# Tuning an antibody against molybdopterin synthase

The target is the catalytic subunit of bacterial molybdopterin synthase.

Target sequence: MKITCLQVNPTMYHLIQQIKKHPDYHQCGMILCHEGVVRQTSICGKKVSRLRVDVNTGALQKIIAHYQAKPGIVDVLVEIYEQVDLNVGDTIMFLVVAGDVRDNVIETLTEALNDIKTSVTTKTEYYAE

Starting antibody Fv, with VH and VL each numbered sequentially: VH: DVQLQESGPSLVKPSQTLSLTCSVTGDSDVLEHWSWIRKFPGNRLEYMGYVSLIGRTDYNPSLKSRISITRDTSKNQYYLDLNSVTTEDTATYYCANYYFYYWGQGTLVTVSA VL: DIVLTQSPATLSVTPGNSVSLSCRASQSVDGLLHWYQQKSHESPRLLIKYARKRLSGIPSRFRGRGRGTRFRLSINSVETEDFGMYFCQQGSGDGLTFGGGTKLEIK

Computed backbone of the complex, before any changes:
Amino acid sequence: MKITCLQVNPTMYHLIQQIKKHPDYHQCGMILCHEGVVRQTSICGKKVSRLRVDVNTGALQKIIAHYQAKPGIVDVLVEIYEQVDLNVGDTIMFLVVAGDVRDNVIETLTEALNDIKTSVTTKTEYYAE
Amino acid sequence: DVQLQESGPSLVKPSQTLSLTCSVTGDSDVLEHWSWIRKFPGNRLEYMGYVSLIGRTDYNPSLKSRISITRDTSKNQYYLDLNSVTTEDTATYYCANYYFYYWGQGTLVTVSA
Amino acid sequence: DIVLTQSPATLSVTPGNSVSLSCRASQSVDGLLHWYQQKSHESPRLLIKYARKRLSGIPSRFRGRGRGTRFRLSINSVETEDFGMYFCQQGSGDGLTFGGGTKLEIK
Repeated sequence: MKITCLQVNPTMYHLIQQIKKHPDYHQCGMILCHEGVVRQTSICGKKVSRLRVDVNTGALQKIIAHYQAKPGIVDVLVEIYEQVDLNVGDTIMFLVVAGDVRDNVIETLTEALNDIKTSVTTKTEYYAE
Repeated sequence: DVQLQESGPSLVKPSQTLSLTCSVTGDSDVLEHWSWIRKFPGNRLEYMGYVSLIGRTDYNPSLKSRISITRDTSKNQYYLDLNSVTTEDTATYYCANYYFYYWGQGTLVTVSA
Repeated sequence: DIVLTQSPATLSVTPGNSVSLSCRASQSVDGLLHWYQQKSHESPRLLIKYARKRLSGIPSRFRGRGRGTRFRLSINSVETEDFGMYFCQQGSGDGLTFGGGTKLEIK
């Protein structure tokens, strides 16, 4: 089935299809996907009106390369909506990990996500009164 | 089974705009990162820029004032516009996907009076 | 920009012998170095990503190694189909650069 529209936005579907075009796709036993979205409340409980994200591009590239090189990993894809105002419910980022077996893929996604949150992104939350 | 094919004029005059199209066939349902790379006489390769999955563009700083990469997702086509060309822009132009696993066949563009 | 310097510019070899191609980066690229082959009248073909990760379908005689600023592509027992240009590439986005290439030709 062909999915084409005038206002196509990237979706997890598109990221998964990108993985399926990888020359090593036949080695994949799992594709694991994370989509970060803007919550109505911050971790500290305040109501969020919008969110802005800044990305350290150098740190991101190093993290992606590190995890892409892990044994059993076919690919690691990251898309982060930076330098724009995001509303509640909007996507902040996509992180997709494809690889041979479950344990390798889950470990990689978990560690990569933690590294991205710690070393790559800086969030500025704006609160409703 | 993805096929990439560059198209456009093979001869462009100095000071004009070079416009190329990359058409993707065999898998028309997928948005991807699309890059343009050129190969000069003498085998030097130069990355020109890309348009990302989410529509971000990124350009080689040496070209940033003259380059535009756009897309028409309804046609599964990606475009390169390079303004104000000189004879130094004579090269074979390739489109390629995010992984650089799929490359078009390349199209030679000659810039001369 | 990070400059990638490939040496030698031309390498002549008799089929069956082994060769090693060098790529030196002007500053550290960690393990983010990739290798391509381009035969006459063909588009570039990705061989190795991230210094050492050989892609499916690439013969095992191709091996990459290195980290930081010094990288090598080895071809054990060169075959006649291996002749052509070899390029290294680093980076992504606006800082992405290629090396000048090494031509592998029959001796």

All structures and effects of sequence changes here are computed predictions, not measurements.

## Step 1: VH D58Y

Problem: VH Asp58, in CDR-H2, has no steady contact with the target. Does D58Y hurt or help?

Solution: It hurts predicted binding, and the antibody can no longer be placed confidently. The contacts don't explain why. The starting design remains the template, our running best.

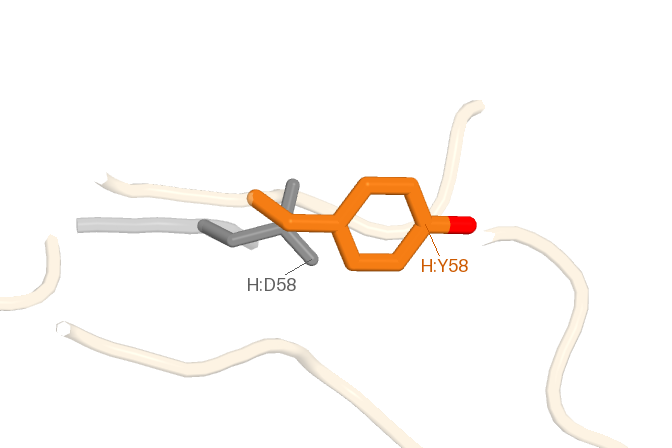
VH D58Y, with the old side chain gray and the new orange; target residues, blue in close-ups, are too distant to appear. In every panel, a dashed line is a polar contact in that particular model; some don't hold up in repeat predictions, and the text doesn't count them.

## Step 2: VH D29V and S52N

Problem: VH Asp29 grazes target Tyr13 and His14, while VH Ser52 grazes target Glu79. Is D29V with S52N helpful, harmful or neutral?

Solution: Harmful, in the prediction. No reliable pose emerges, and either swap could be responsible.

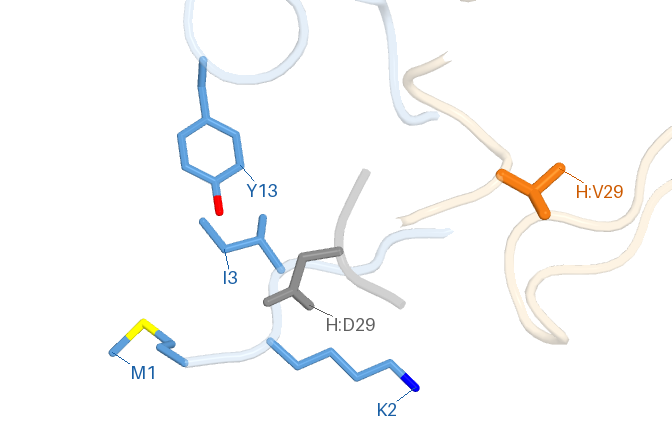
VH D29V, overlaid on the template's pose, near target Met1, Lys2, Ile3 and Tyr13.

## Step 3: VH L53I and R56L

Problem: VH Leu53 rests against target His14, Leu15 and Glu79, and VH Arg56 forms a salt bridge with target Glu82. Do L53I and R56L enhance binding?

Solution: No, they reduce predicted binding and leave the pose uncertain. Losing the charge pair may matter, as may isoleucine's different branching.

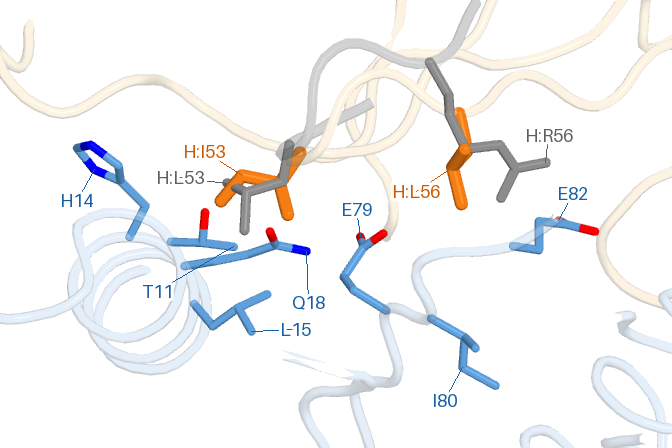
VH L53I and R56L near target His14, Leu15, Glu79 and Glu82.

## Step 4: VH Y102W

Problem: VH Tyr102, in CDR-H3, lies against target Lys21 and hydrogen-bonds to its backbone. Does Y102W compromise binding?

Solution: No, predicted binding is intact. Tryptophan keeps the packing without the hydrogen bond, suggesting that bond is dispensable. With no gain, the template stays.

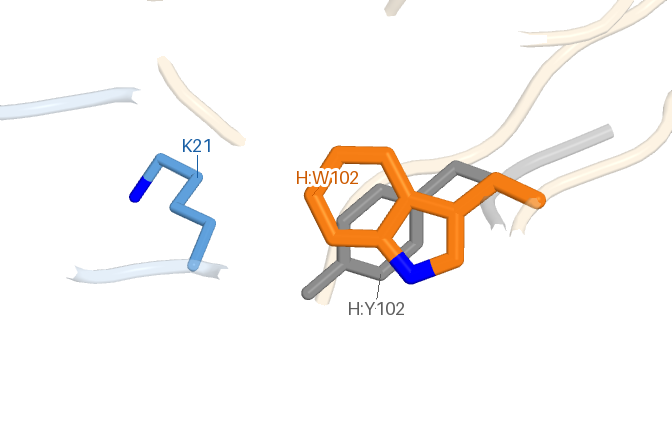
VH Y102W beside target Lys21.

## Step 5: VH Y102L

Problem: Y102L removes the aromatic ring that VH Tyr102 sets against target Lys21. Does that hurt or help?

Solution: Neither, by prediction, so tyrosine stays. Leucine makes no steady contact, but VH Tyr101 moves its hydrogen bond from target His22 to the Lys21 backbone, perhaps compensating.

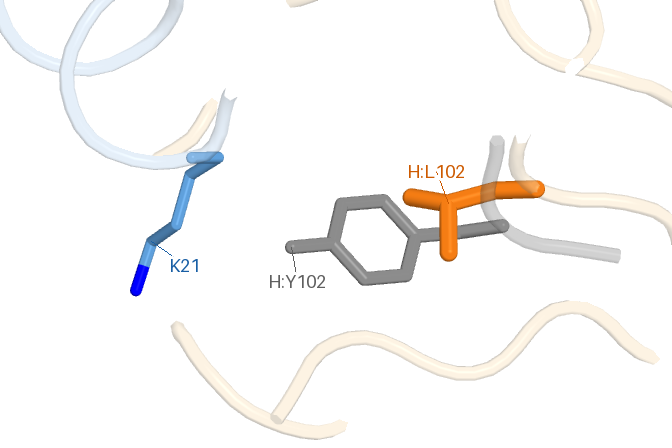
VH Y102L beside target Lys21.

## Step 6: VH S52D

Problem: VH Ser52 only brushes target Glu79. How does S52D rate: helpful, harmful or neutral?

Solution: Harmful to modelled binding, with no dependable pose. Placing a carboxylate beside the target's glutamate probably causes repulsion.

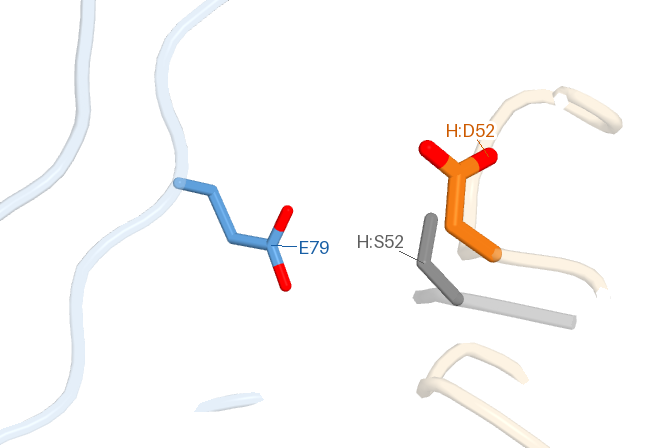
VH S52D beside target Glu79.

## Step 7: VH D27E

Problem: VH Asp27, in CDR-H1, meets target Lys21 through packing and a salt bridge. Does D27E enhance binding?

Solution: No, predicted binding is essentially unaltered. The longer glutamate touches the lysine without bridging to it, so the bridge may contribute little. The template keeps aspartate.

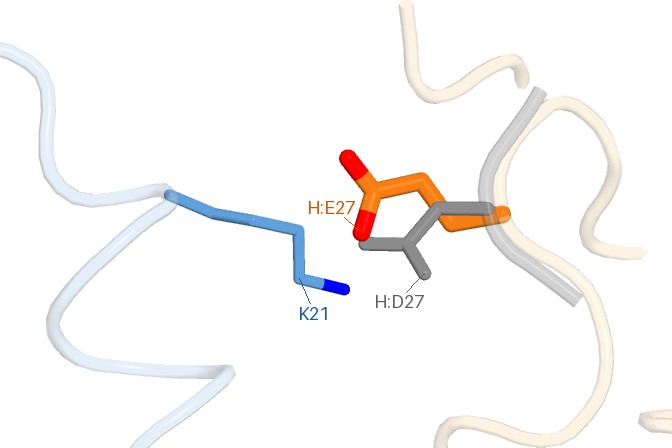
VH D27E beside target Lys21.

## Step 8: VH D27I and L31S

Problem: VH Asp27 pairs with target Lys21, and VH Leu31 leans on target His14. Do D27I and L31S compromise binding?

Solution: Yes, predicted binding suffers, and the placement becomes uncertain. Removing a charge and a hydrophobic contact together may loosen CDR-H1's hold on this target helix.

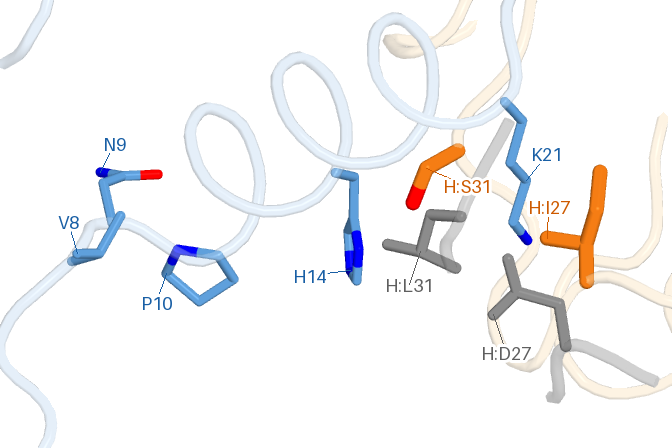
VH D27I and L31S near target Pro10, His14 and Lys21.

## Step 9: VH L31Y, I54V and Y99Q

Problem: VH Leu31 touches target His14, VH Ile54 touches target Glu79 and Tyr81, and VH Tyr99 touches target Leu77. Do L31Y, I54V and Y99Q hurt or help?

Solution: Neither, in the prediction, and the template stands. VH Tyr31 still meets target His14, VH Val54 adds target Pro10, and VH Gln99 trades packing for a hydrogen bond to target Asp75. VH Tyr102 loses its packing against target Lys21. Gains and losses may cancel.

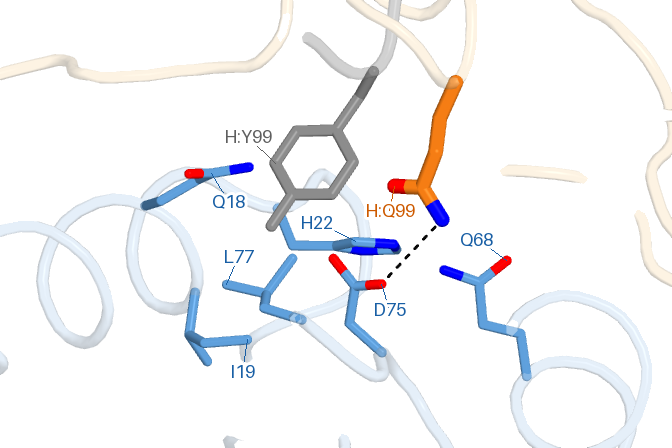
VH Y99Q near target His22, Asp75 and Leu77.

## Step 10: VH L31F and I54T

Problem: VH Leu31 contacts target His14, and VH Ile54 contacts target Glu79 and Tyr81. Is L31F with I54T helpful, harmful or neutral?

Solution: Harmful, as computed, leaving no trustworthy pose. Step 9 tolerates an aromatic ring and valine at these positions, so polar threonine is the likelier cause, though it isn't tested alone.

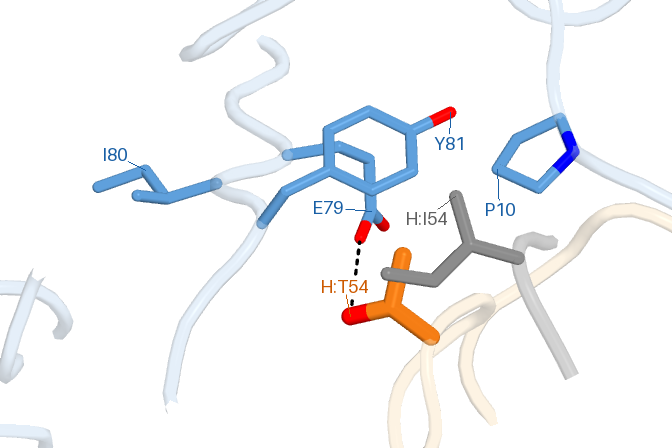
VH I54T near target Pro10, Glu79, Ile80 and Tyr81.

## Step 11: VH V30I and VL K53G

Problem: VH Val30 sits against target Gln17 and Lys21, while VL Lys53 hydrogen-bonds to the target backbone at Gln68 and Ile73. Do V30I and K53G enhance binding?

Solution: No, expected binding falls, and the pose is unresolved. Glycine cannot supply lysine's hydrogen bonds and may loosen CDR-L2, though the swaps aren't separated here.

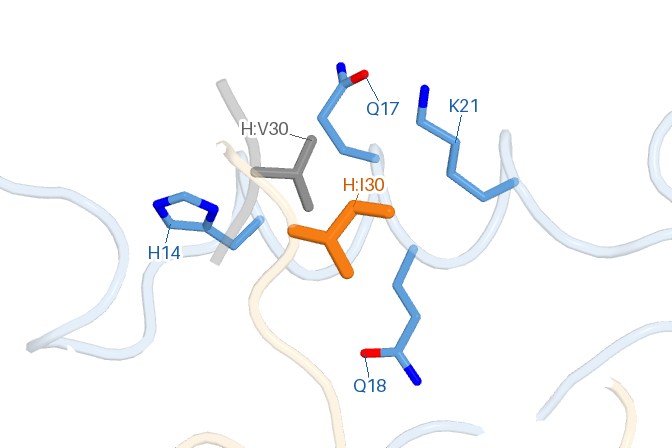
VH V30I near target His14, Gln17, Gln18 and Lys21.

## Step 12: VL Y50Q

Problem: VL Tyr50, in CDR-L2, covers target Ala65, Gln68 and Ala69 and hydrogen-bonds to Gln68. Does Y50Q compromise binding?

Solution: It doesn't; it strengthens predicted binding and enters the template. Glutamine touches target Ala69 and bonds to the Gln68 backbone. A slimmer polar side chain may suit this helix better, even though VH His33 loses its bond to target Glu79 and VH Tyr102 its packing against target Lys21.

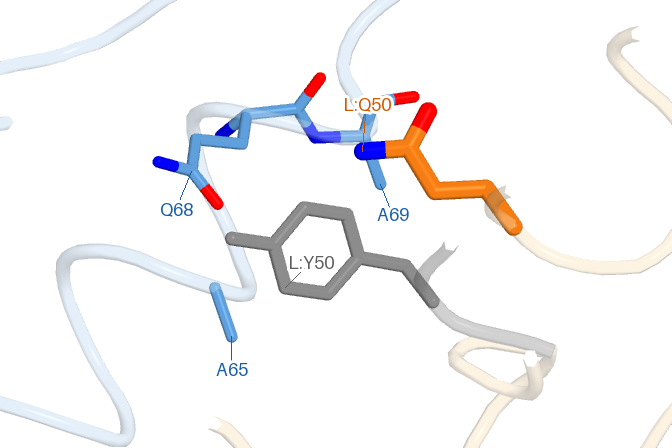
VL Y50Q beside target Ala65, Gln68 and Ala69.

## Step 13: VH Y98H and VL K53R

Problem: In the new template, VH Tyr98 bonds to target Gln68 and touches Leu77, while VL Lys53 only skims target Asp24 and Ile73. Do Y98H and K53R hurt or help?

Solution: They help predicted binding, and both carry forward. VH His98 has no steady contact, but VL Arg53 hydrogen-bonds to the target backbone at Gln68 and Ile73, as VL Ser92 now does at Gln61. Arginine's reach and multiple donors plausibly help, though neither swap is isolated.

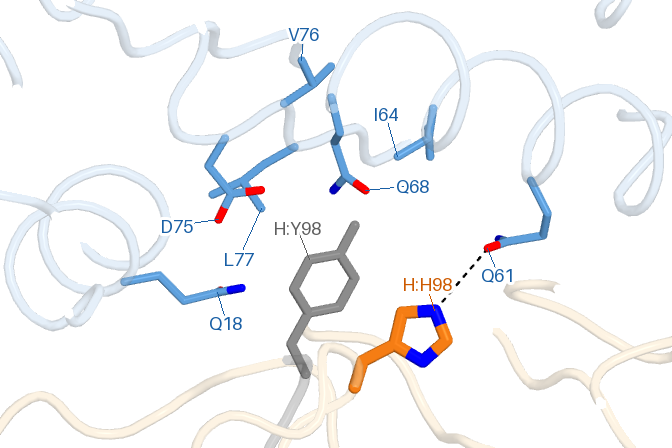
VH Y98H near target Gln68, Asp75 and Leu77.

## Step 14: VH V30I, E32F and D58Y

Problem: VH Val30, Glu32 and Asp58 now touch target Lys21, Gln18 and Thr57, respectively. Are V30I, E32F and D58Y together helpful, harmful or neutral?

Solution: Helpful, by prediction, and all join the template. VH Ile30 meets target Gln17, VH Phe32 lies across target Gln18 and Lys21, and VH Tyr58 grazes target Gln61, which gains a bond from the VL Asp94 backbone.

Phenylalanine may suit the carbon-rich stems of glutamine and lysine. V30I and D58Y appear earlier in losing variants, so their effects may depend on context or be outweighed here.

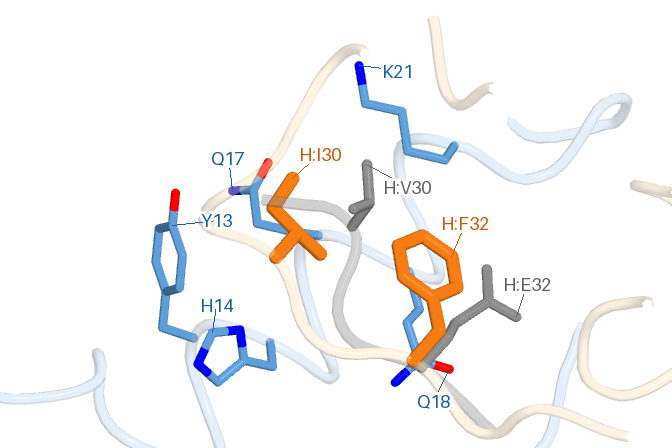
VH V30I and E32F near target Gln17, Gln18 and Lys21.

## Step 15: VL L32Y and L55I

Problem: VL Leu32 contacts target Ala65, and VL Leu55 contacts target Pro23. Do L32Y and L55I compromise binding?

Solution: Yes, modelled binding weakens, so the pair is dropped. VL Ile55 still meets target Pro23, while VL Tyr32 adds target Ala69 and a bond to His66. Despite other new contacts, hydrogen bonds to target Thr57 and Gln61 disappear. The bulky tyrosine may nudge neighbouring loops out of position.

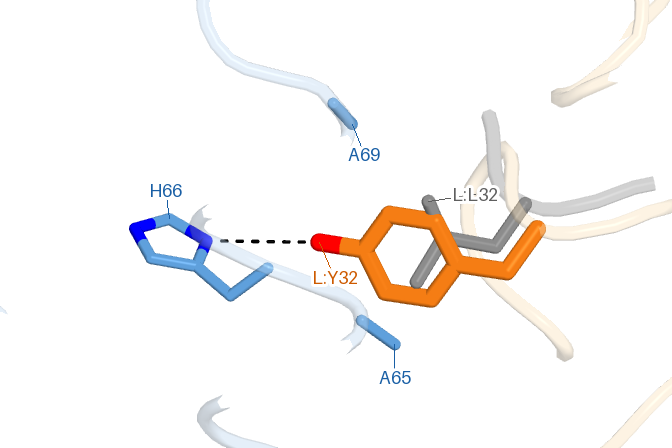
VL L32Y beside target Ala65, His66 and Ala69.

## Step 16: VH F32E and H98Y

Problem: VH Phe32 covers target Gln18 and Lys21, and VH His98 now touches target Leu77. Do F32E and H98Y, which restore the starting residues, enhance binding?

Solution: No, they sharply reduce predicted binding. VH Glu32 forms a salt bridge with target Lys21, and VH Tyr98 touches target Gln18 and Leu77, but the pose shifts. VH Tyr99 gains contacts while VH Asp27, Leu31 and Leu53 lose some. Phenylalanine, histidine or both apparently support the template's fit, and both stay.

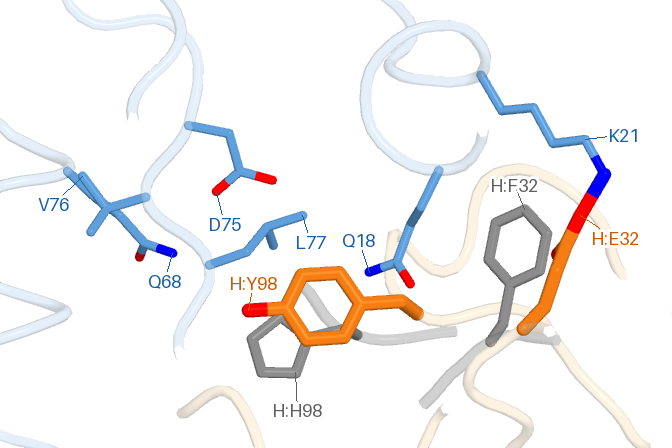
VH F32E and H98Y near target Gln18, Lys21, Asp75 and Leu77.

## Step 17: VH W34L and VL L55I

Problem: VH Trp34 has no steady target contact, and VL Leu55 rests on target Pro23. Do W34L and L55I hurt or help?

Solution: They help predicted binding, and both are kept. Neither position changes its target contacts, but VH His98 gains a bond to target Asp75, and VH Tyr99 exchanges its bond to target Gln68 for packing against His22 and Pro23. VH Phe32 and Leu53 release target Lys21 and Thr11, respectively. The smaller VH Leu34 may let CDR-H3 resettle, although neither swap is tested alone.

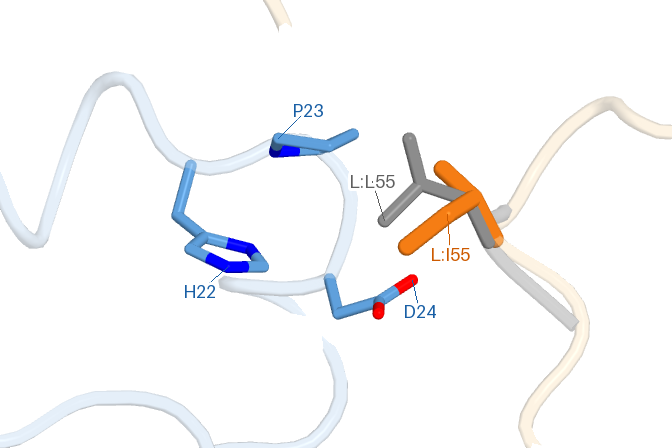
VL L55I beside target His22, Pro23 and Asp24.

## What this target wants

Step 17 gives the best design, with a confident interface and far better predicted binding than the start. It carries VH V30I, E32F, W34L, D58Y and Y98H, plus VL Y50Q, K53R and L55I.

Final sequence: VH: DVQLQESGPSLVKPSQTLSLTCSVTGDSDILFHLSWIRKFPGNRLEYMGYVSLIGRTYYNPSLKSRISITRDTSKNQYYLDLNSVTTEDTATYYCANHYFYYWGQGTLVTVSA VL: DIVLTQSPATLSVTPGNSVSLSCRASQSVDGLLHWYQQKSHESPRLLIKQARRRISGIPSRFRGRGRGTRFRLSINSVETEDFGMYFCQQGSGDGLTFGGGTKLEIK

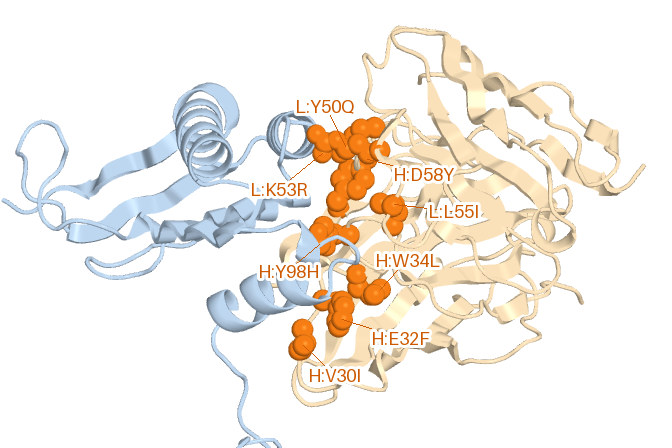
The final complex, with the target pale blue, the binder pale orange and changed side chains as orange spheres.

Along the target helix from His14 to Lys21, the predictions favor hydrophobic side chains at VH 30 to 32. Nearby, VH 27 accepts either acidic residue, and VH 102 accepts tyrosine, tryptophan or leucine.

Around target Glu79 to Glu82, they favor a small, neutral hydrogen-bonding residue at VH 52, aliphatic residues at VH 53 and 54, and arginine at VH 56. In CDR-H3, VH His98 meets target Asp75 and Leu77, while aromatic VH Tyr99 and Tyr101 cover target Pro23.

From target Ala65 to Ile73, they favor leucine at VL 32, glutamine at VL 50 and a long donor such as arginine at VL 53 to reach the backbone. Only VL Y50Q earns its gain as a lone swap.

The predictions argue against an acid at VH 52 and against VH D58Y alone in the starting design. With less certainty, because the swaps come in pairs, they also disfavor small polar residues at VH 31 or 54, losing the charge at VH 56, a bulky ring at VL 32 and glycine at VL 53.